The target is a DUF2283 domain-containing protein from an Acidimicrobiia bacterium. The site spans several strands and their neighboring loops, where acidic side chains lie among hydrophobic ones.

Target sequence: MIFSYDYDADALYIEITDSPVARTRQFDEGTMVDLDESGEVVGIEVLRPARAWPLKVIRASYELPDGDARILDSLWAQDPPRPYPFTRPPAFVS

The binder, an antibody Fv, starts as: VH: EVQLVESGGGLVQPGGSLRLSCAASGFTFSSFYMVWVRQAPGKGLEWVAFITNFGGDTYYADTMKGRFTISRDNSKNTLYLQMNSLRAEDTAVYYCTRTHHYFSNFDVWGQGTLVTVSS VL: DIQMTQSPSSLSASVGDRVTITCSASSSINFLYWYQQKPGKSPKPWIYRRSNLESGVPSRFSGSGSGTDFTLTISSLQPEDFATYYCQHSGYTPWTFGQGTKVEIK

Computed backbone of the complex, before any changes:
């Protein structure tokens, strides 16, 4: 599982597999799931990932690898998520 | 069949304006982000502008900022590019293309519409 | 901005030759795509996410690489492979393309 984050756009991609995307399903405004030809999850795009985005609904809709699912649950199981790795450092800290 | 058809290209003088349109069909337009890419004669591809599926976010290449405006009308399945203060270096074929999201490729392209900026 | 540099800018090869096109990014990227463009036509998606062939792309094409250095390889060049090939990254605005590599058949 690979995370890619653009601080300027506050956009996160969670890459589960390297397979070609056959279709994409939108779960809300800013949450999208990429699926391969067999219907398996390729990745999840999340705009503003600090918000409450529908990870639980996605987990109910699609099987994720157990290790990946465990990591995602640990990051976004709480409100707010903990630990949260995708925040811009505070300006007064730099 | 998924299709994008550009229109509105033509000959215009420097400093002039044009509005390009892109008619989308064969897919749920409001589920896709939309993109303009241009190609000057004999040159490579250059990204111009990007708009999210409901228009909440827009992005522009630096050379187009303040001159070009991307917009969409989801009720008409149409993407637009308003081009103002046109320059000779804006001469290109303008392609409408779509993407599933921010980190995806541009998977469907129109045939392009030619914009010529010349005295 | 992430700049994409392709090499070579053009090449000529014979049918059956192995052809390699390189694409270098100015900083590390995870999302690299390839397009094929034939003269007078719009670009077509060709290789998805570094190494995955798009539907209908012949198996003689392959993509590889990670970080900053990526390749598109044609194992046995065919007459229909005459085209210009572009690499492109997504994310980390602006979206940029390589300058293209023109492949000509002798």
């Amino acid at each position: 599982m690979i995370f890619s984050y653009d601080y300027d756009a506050d956009a996160l991609y969670i890459e589960i597999t390297d397979s070609p995307v056959a279709r994409t399903r939108q779960f809300d405004e800013g949450t999208m799931v990429d699926l391969d030809e067999s219907g398996e999850v390729v990745g999840i795009e999340v705009l503003r990932p600090a918000r409450a985005w529908p990870l639980k609904v996605i987990r109910a809709s699609y099987e994720l690898p157990d290790g990946d699912a465990r990591i995602l649950d640990s990051l976004w199981a709480q409100d707010p998520p903990r630990p949260y790795p995708f925040t811009r450092p505070p300006a007064f800290v730099s | 069949e998924v299709q994008l058809v550009e229109s509105g290209g033509g000959l215009v003088q420097p400093g002039g304006s044009l509005r390009l349109s892109c008619a989308a069909s064969g897919f749920t337009f409001s589920s896709f982000y939309m993109v303009w890419v241009r190609q000057a004669p004999g040159k490579g591809l250059e990204w111009v502008a990007f708009i999210t599926n409901f228009g909440g976010d827009t992005y522009y290449a630096d050379t187009m900022k303040g001159r070009f405006t991307i917009s969409r009308d989801n009720s008409k399945n149409t993407l637009y590019l308003q081009m103002n203060s046109l320059r000779a270096e804006d001469t290109a074929v303008y392609y409408c293309t779509r993407t599933h999201h921010y980190f995806s490729n541009f998977d469907v392209w129109g045939q392009g519409t030619l914009v010529t900026v010349s005295s | 901005d992430i700049q994409m540099t392709q090499s070579p800018s053009s090449l000529s090869a014979s049918v059956g030759d192995r052809v390699t096109i390189t694409c270098s990014a100015s900083s590390s990227i995870n999302f690299l795509y390839w397009y094929q463009q034939k003269p007078g036509k719009s670009p077509k998606p060709w290789i998805y996410r570094r190494s995955n062939l798009e539907s209908g792309v012949p198996s003689r094409f392959s993509g590889s690489g990670s970080g900053t250095d990526f390749t598109l390889t044609i194992s046995s060049l065919q007459p229909e492979d005459f085209a210009t090939y572009y690499c492109q990254h997504s994310g980390y605005t602006p979206w940029t393309f390589g300058q293209g590599t023109k492949v000509e058949i002798k």

Every structure and binding effect here is a computed estimate, presumably reasonable but never measured. Numbering runs sequentially along each chain. Binder residues are marked heavy or light, and unmarked residues belong to the target.

Q: Consider heavy S31→L with heavy F103→D. Do they raise, lower, or preserve binding?

A: They sharply lower predicted binding, leaving no reliable pose. Heavy S31 only grazes Q26, but heavy F103, in CDR-H3, rests against S4, A11, L12 and Y13. A charge probably suits that largely nonpolar patch poorly. The start remains the current lead, and only improvements are carried forward.

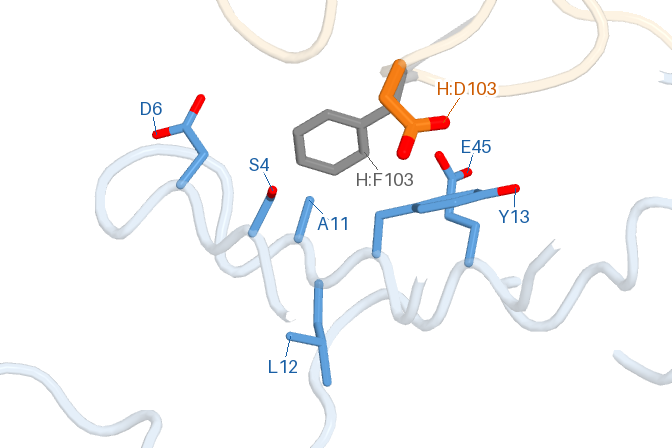
Heavy F103→D overlaid on the starting pose near A11, L12 and Y13, with the old side chain gray, the new orange and target residues blue. The close-ups each come from a single predicted structure, whose polar contacts are dashed; the description keeps to bonds found in a majority of the models.

Q: Do heavy Y102→F and light N52→I strengthen binding?

A: No, modelled binding weakens. Heavy F102 still touches A9 and A11 but lacks the hydroxyl that bonds to D6. Light I52, in CDR-L2, stays against P20 but loses a hydrogen bond to the D18 backbone. Either mutation could be responsible.

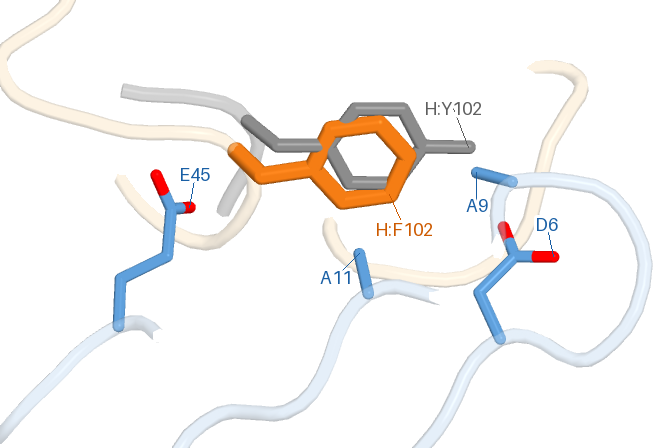
Heavy Y102→F beside D6, A9, A11 and E45.

Q: Do heavy S30→Y and heavy F103→V compromise recognition?

A: Yes, recognition is predicted to suffer. Heavy position 30 goes from grazing Q26 to having no lasting contact. Heavy V103 keeps only Y13, so valine seems too small to cover the patch.

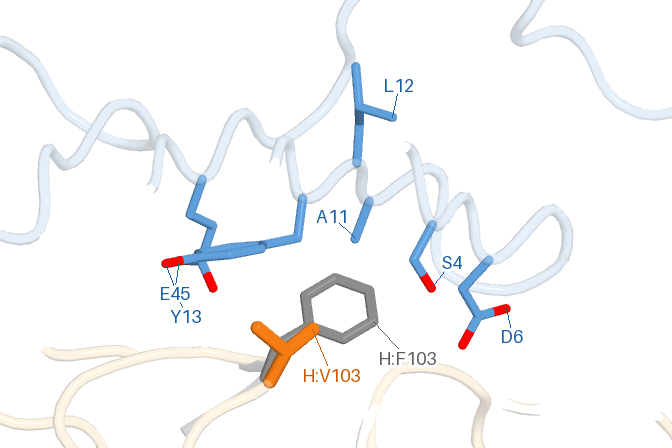
Heavy F103→V with S4, A11, L12 and Y13.

Q: Does binding rise after heavy H100→N and heavy Y102→W?

A: No, it is expected to fall. In CDR-H3, tryptophan reproduces the tyrosine's contacts, while heavy N100 hydrogen-bonds to T24 without histidine's packing. Lost packing or added bulk may be the cost.

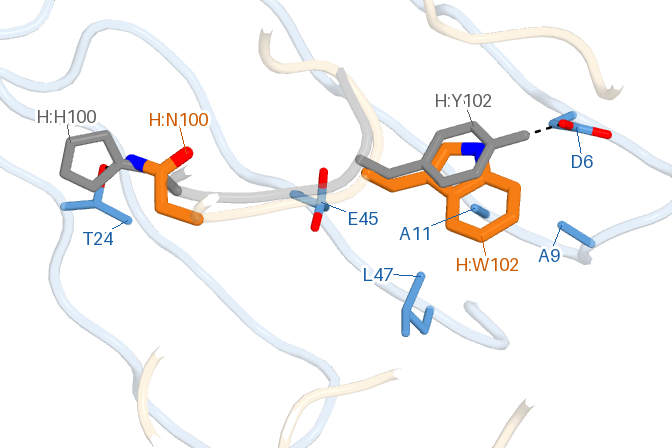
Heavy H100→N and Y102→W near D6, A9, T24 and E45.

Q: Take light N30→L with light G91→K. Is binding raised, lowered, or preserved?

A: Lowered, by prediction. In CDR-L1, leucine trades a hydrogen bond to S4 for contact with Y13, perhaps a poor exchange. In CDR-L3, lysine merely brushes D6, as glycine does, and forms no salt bridge.

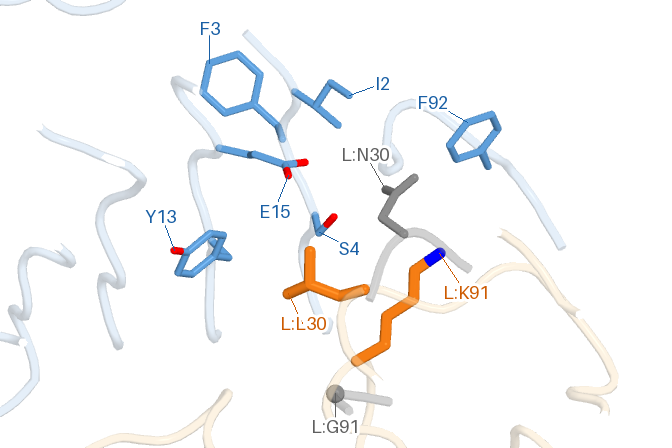
Light N30→L and G91→K with I2, S4 and Y13.

Q: Do heavy Y33→N and light R49→L strengthen binding?

A: No, computed binding is far weaker, with no dependable pose. In the lead, heavy Y33 lies against M32, while light R49 forms a salt bridge with D34 and hydrogen bonds to Y13 and the T17 backbone. Leucine's side chain cannot supply those polar links, and asparagine offers little packing surface.

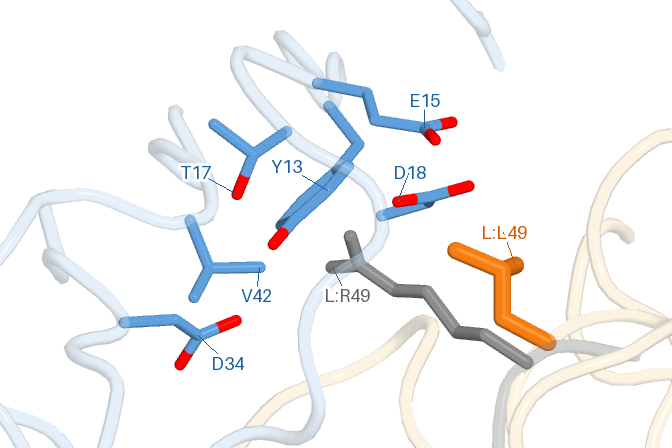
Light R49→L among Y13, E15, T17 and D34.

Q: Do heavy Y102→G and light Y92→Q compromise recognition?

A: No, predicted recognition improves, and this candidate becomes the current lead. Glycine gives up D6, A9 and A11 but keeps the backbone hydrogen bond to E45. Light Q92 hydrogen-bonds to D6, replacing tyrosine's backbone bond there and its packing against Y5 and D6. Light T93 also gains a bond to D6. Removing the rings may ease crowding around that aspartate.

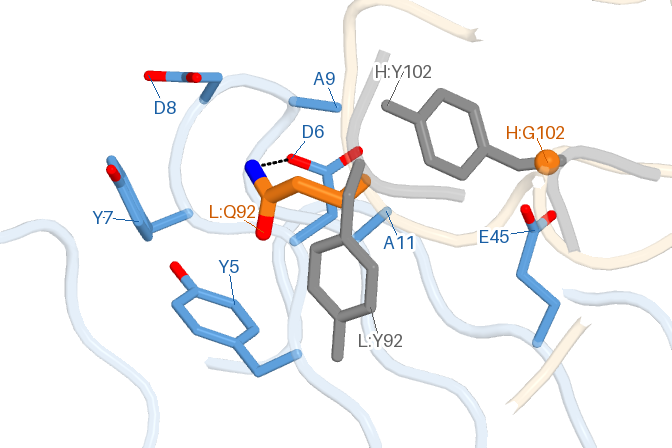
Heavy Y102→G and light Y92→Q around Y5, D6, A9 and E45.

Q: Does binding rise after heavy H101→Y and light Q92→Y?

A: No, it falls steeply in the prediction, and the pose becomes uncertain. Heavy H101 nestles among Y13, M32, D34 and E45, hydrogen-bonding to D34, and tyrosine may be too long for that space. The light reversion also removes the glutamine that bonds to D6.

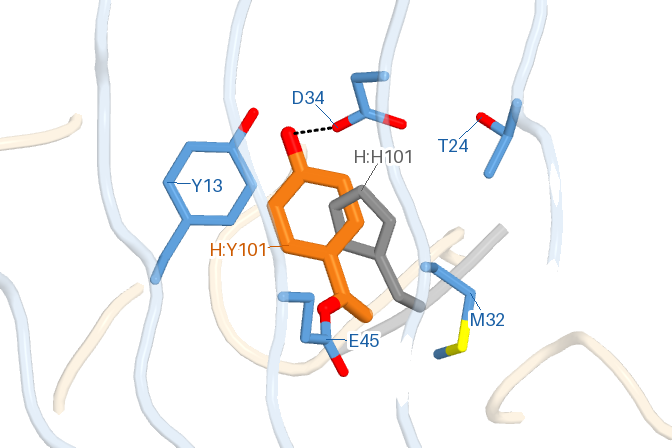
Heavy H101→Y amid Y13, M32, D34 and E45.

Q: Consider heavy N53→Y with heavy H100→V. Does binding go up, go down, or hold?

A: Modelled binding goes up, and both mutations join the lead. In CDR-H2, heavy Y53 drops a hydrogen bond to Q26, keeps M32, and adds L47 packing and a bond to E45. A ring tipped with a hydroxyl plausibly suits this mixed surface. Heavy V100 retains the packing against T24 without the hydrogen bond.

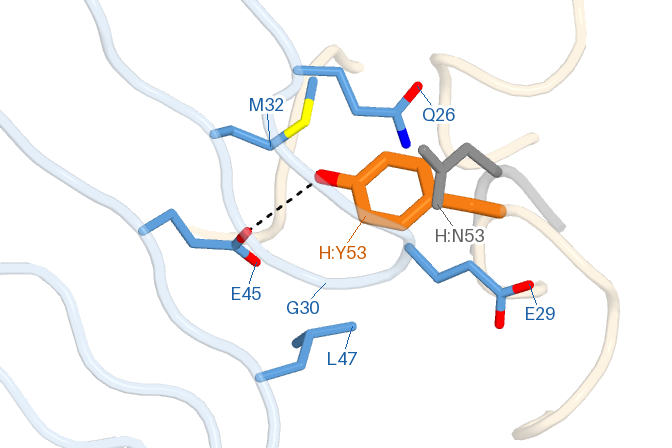
Heavy N53→Y near Q26, M32, E45 and L47.

Q: Do heavy H101→Y and light T93→Y strengthen binding?

A: No, expected binding is much weaker, and no trustworthy pose emerges. Gone are the histidine that bonds to D34 and the threonine that bonds to D6. Suspicion again falls on heavy Y101, though neither candidate isolates it.

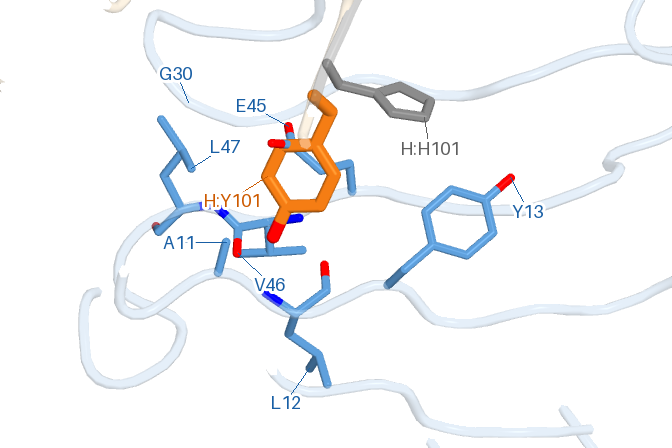
Heavy H101→Y overlaid on the lead's pose, with Y13, E45 and L47.

Q: Do heavy Y53→L and light R49→G compromise recognition?

A: Yes, computed recognition declines. Leucine touches Q26 and M32 but loses L47 and the E45 bond. Glycine erases the salt bridge that light R49 now makes with E15, probably a loss on so acidic a surface.

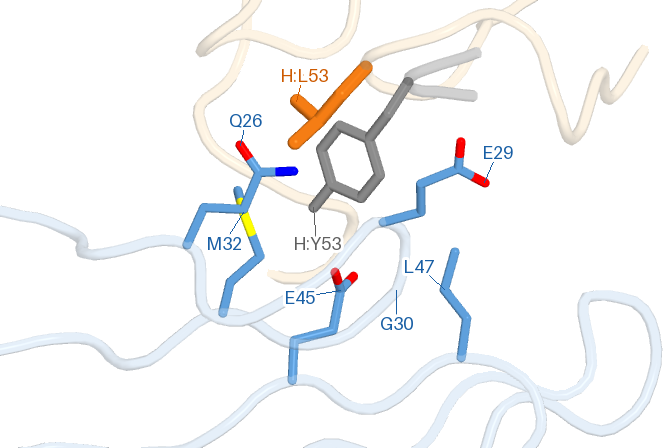
Heavy Y53→L beside Q26, M32, E45 and L47.

Q: Does binding rise after heavy Y33→D and heavy F103→Y?

A: No, predicted binding drops greatly, with no convincing pose. In the lead, heavy Y33, in CDR-H1, bonds to E45 and touches L47, so aspartate there may be repelled by the glutamate. The hydroxyl added to heavy F103 may fit poorly in its patch around A11, L12 and Y13.

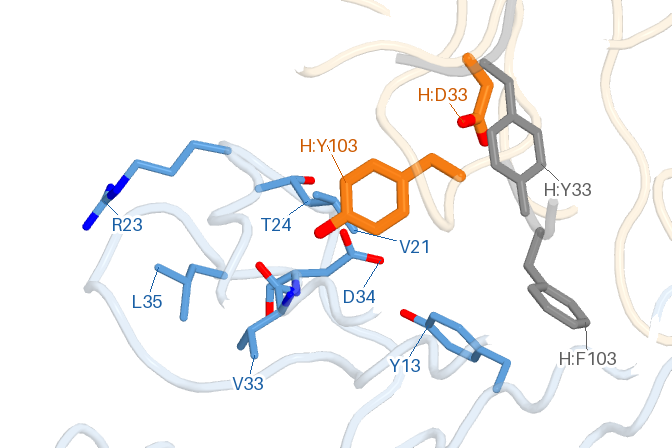
Heavy Y33→D and F103→Y overlaid on the lead's pose, with Y13, T24 and D34.

Q: Take heavy Y53→I with light F31→L. Is binding raised, lowered, or preserved?

A: It is predicted to be lowered. Heavy I53 keeps M32 but loses L47 and E45, just as leucine does at that position. Light L31, in CDR-L1, keeps Y13 but loses S4. Both aliphatic side chains appear to lack the reach of the rings, and either could account for the decline.

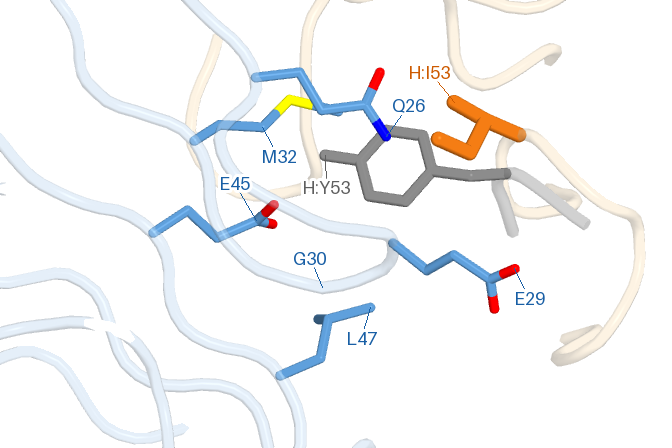
Heavy Y53→I with M32, E45 and L47.

Q: Do heavy G102→F and light F31→L strengthen binding?

A: No, modelled binding weakens. Heavy F102 adds packing against D6, A9 and A11, yet heavy Y53 loses its E45 bond and light L31 again misses S4. Filling one space may disturb contacts elsewhere.

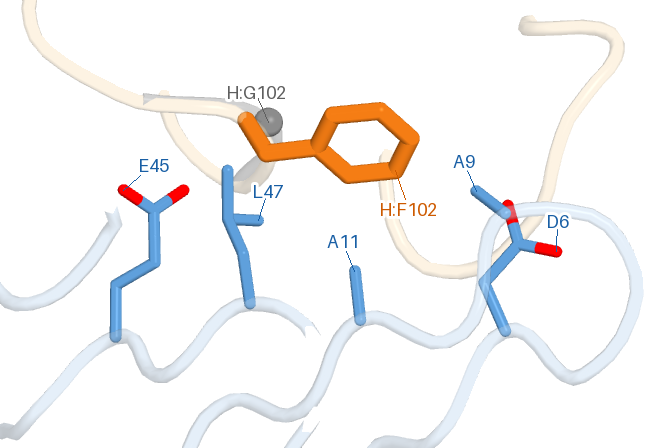
Heavy G102→F near D6, A9, A11 and E45.

Q: Do heavy Y59→H and light N52→H compromise recognition?

A: No, recognition is expected to improve, and this candidate becomes the current lead. Heavy H59, in CDR-H2, touches A9 as tyrosine does. Light H52 keeps P20 and restores the bond to the D18 backbone, which asparagine no longer makes in the preceding lead. That bond may contribute to the gain.

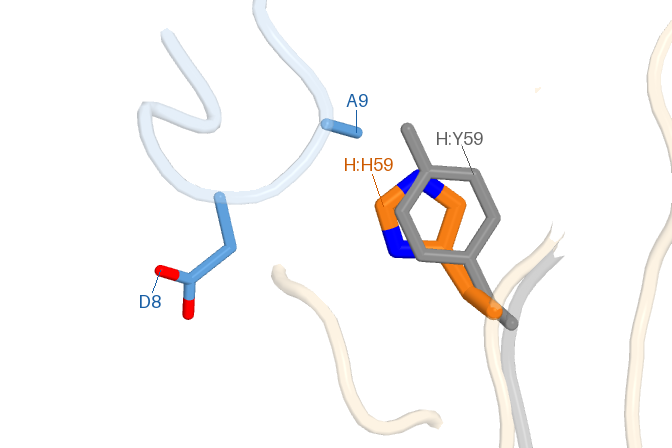
Heavy Y59→H beside D8 and A9.

Q: Does binding rise after heavy G102→Y and light P94→S?

A: No, computed binding falls. Light position 94 makes no lasting target contact either way. Heavy Y102 gains A9, A11 and L47 while heavy Y53 loses L47 and E45, suggesting that the rings compete.

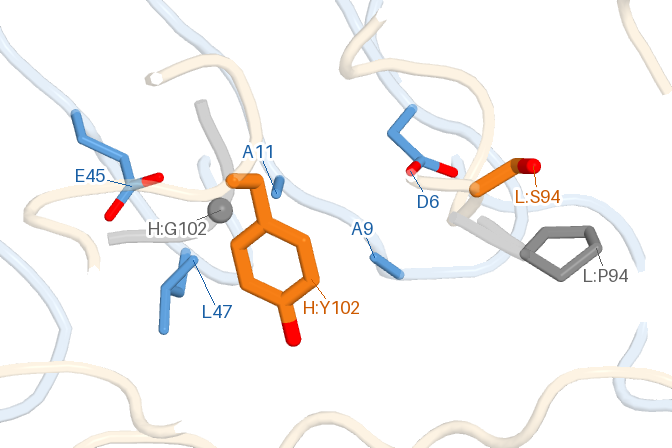
Heavy G102→Y and light P94→S with A9, A11, E45 and L47.

Q: Consider heavy Y53→N with heavy G102→Y. Do these reversions raise, lower, or preserve binding?

A: They lower predicted binding. Heavy Y102 recovers its original contacts, but heavy N53 only skims Q26, surrendering G30, M32, L47 and E45. The recovered contacts apparently do not compensate.

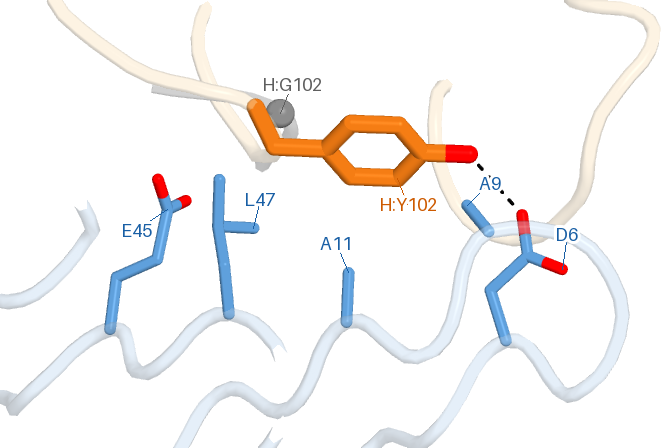
Heavy G102→Y near D6, A9, A11 and E45.

Q: Do heavy G102→Y and light T93→Y strengthen binding?

A: No, modelled binding is far weaker. Heavy Y102 bonds to D6, but heavy Y33 and heavy Y53 both lose their bonds to E45. Light Y93 holds D6 through its backbone alone, so losing threonine's hydroxyl may deepen the drop.

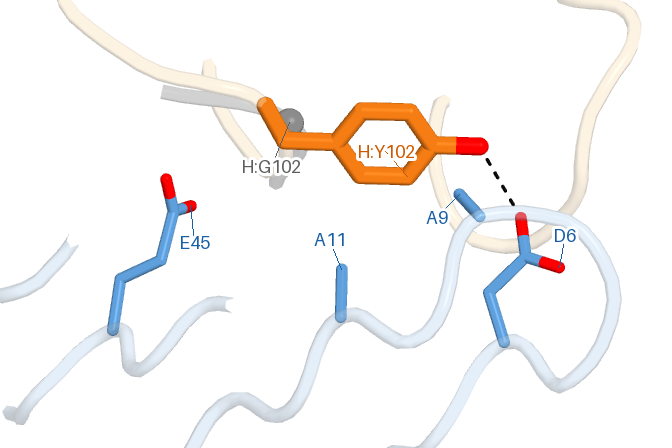
Heavy G102→Y with D6, A9, A11 and E45.

The best design carries heavy N53→Y, Y59→H, H100→V and Y102→G, together with light N52→H and Y92→Q. It is predicted to bind far better than the start, with a confidently modelled interface.

Final sequence: VH: EVQLVESGGGLVQPGGSLRLSCAASGFTFSSFYMVWVRQAPGKGLEWVAFITYFGGDTHYADTMKGRFTISRDNSKNTLYLQMNSLRAEDTAVYYCTRTVHGFSNFDVWGQGTLVTVSS VL: DIQMTQSPSSLSASVGDRVTITCSASSSINFLYWYQQKPGKSPKPWIYRRSHLESGVPSRFSGSGSGTDFTLTISSLQPEDFATYYCQHSGQTPWTFGQGTKVEIK

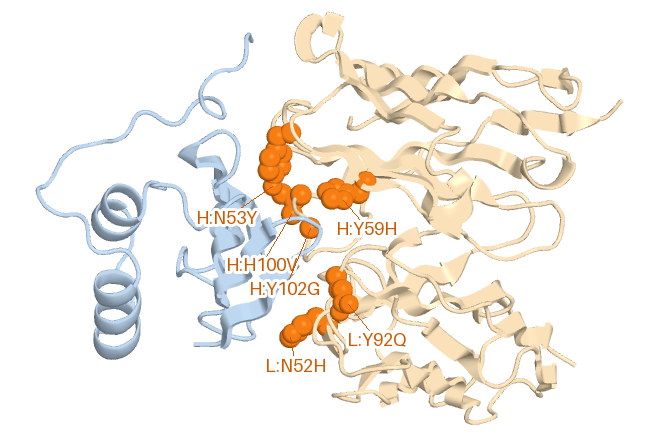
The final complex, with the target pale blue, the binder pale orange and side chains that differ from the start as orange spheres.

What does this target want? Since the mutations come in pairs, lessons about single positions are inferences. The predictions favor a CDR-H3 with valine at heavy 100 against T24, histidine at heavy 101 bonding to D34, glycine at heavy 102, and phenylalanine at heavy 103 over A11, L12 and Y13. They favor tyrosines at heavy 33 and 53 bonding to E45, the latter also covering M32 and L47.

On the light chain, they favor asparagine at 30 and phenylalanine at 31 beside S4, arginines at 49 and 50 facing E15 and D18, histidine at 52 for the D18 backbone, and threonine at 93 for D6. They disfavor candidates that put aspartate at heavy 33 or 103, shrink heavy 53 or light 31, remove light R49, place tyrosine at heavy 101 or light 93, or return a ring to heavy 102, even though that ring makes more contacts than glycine.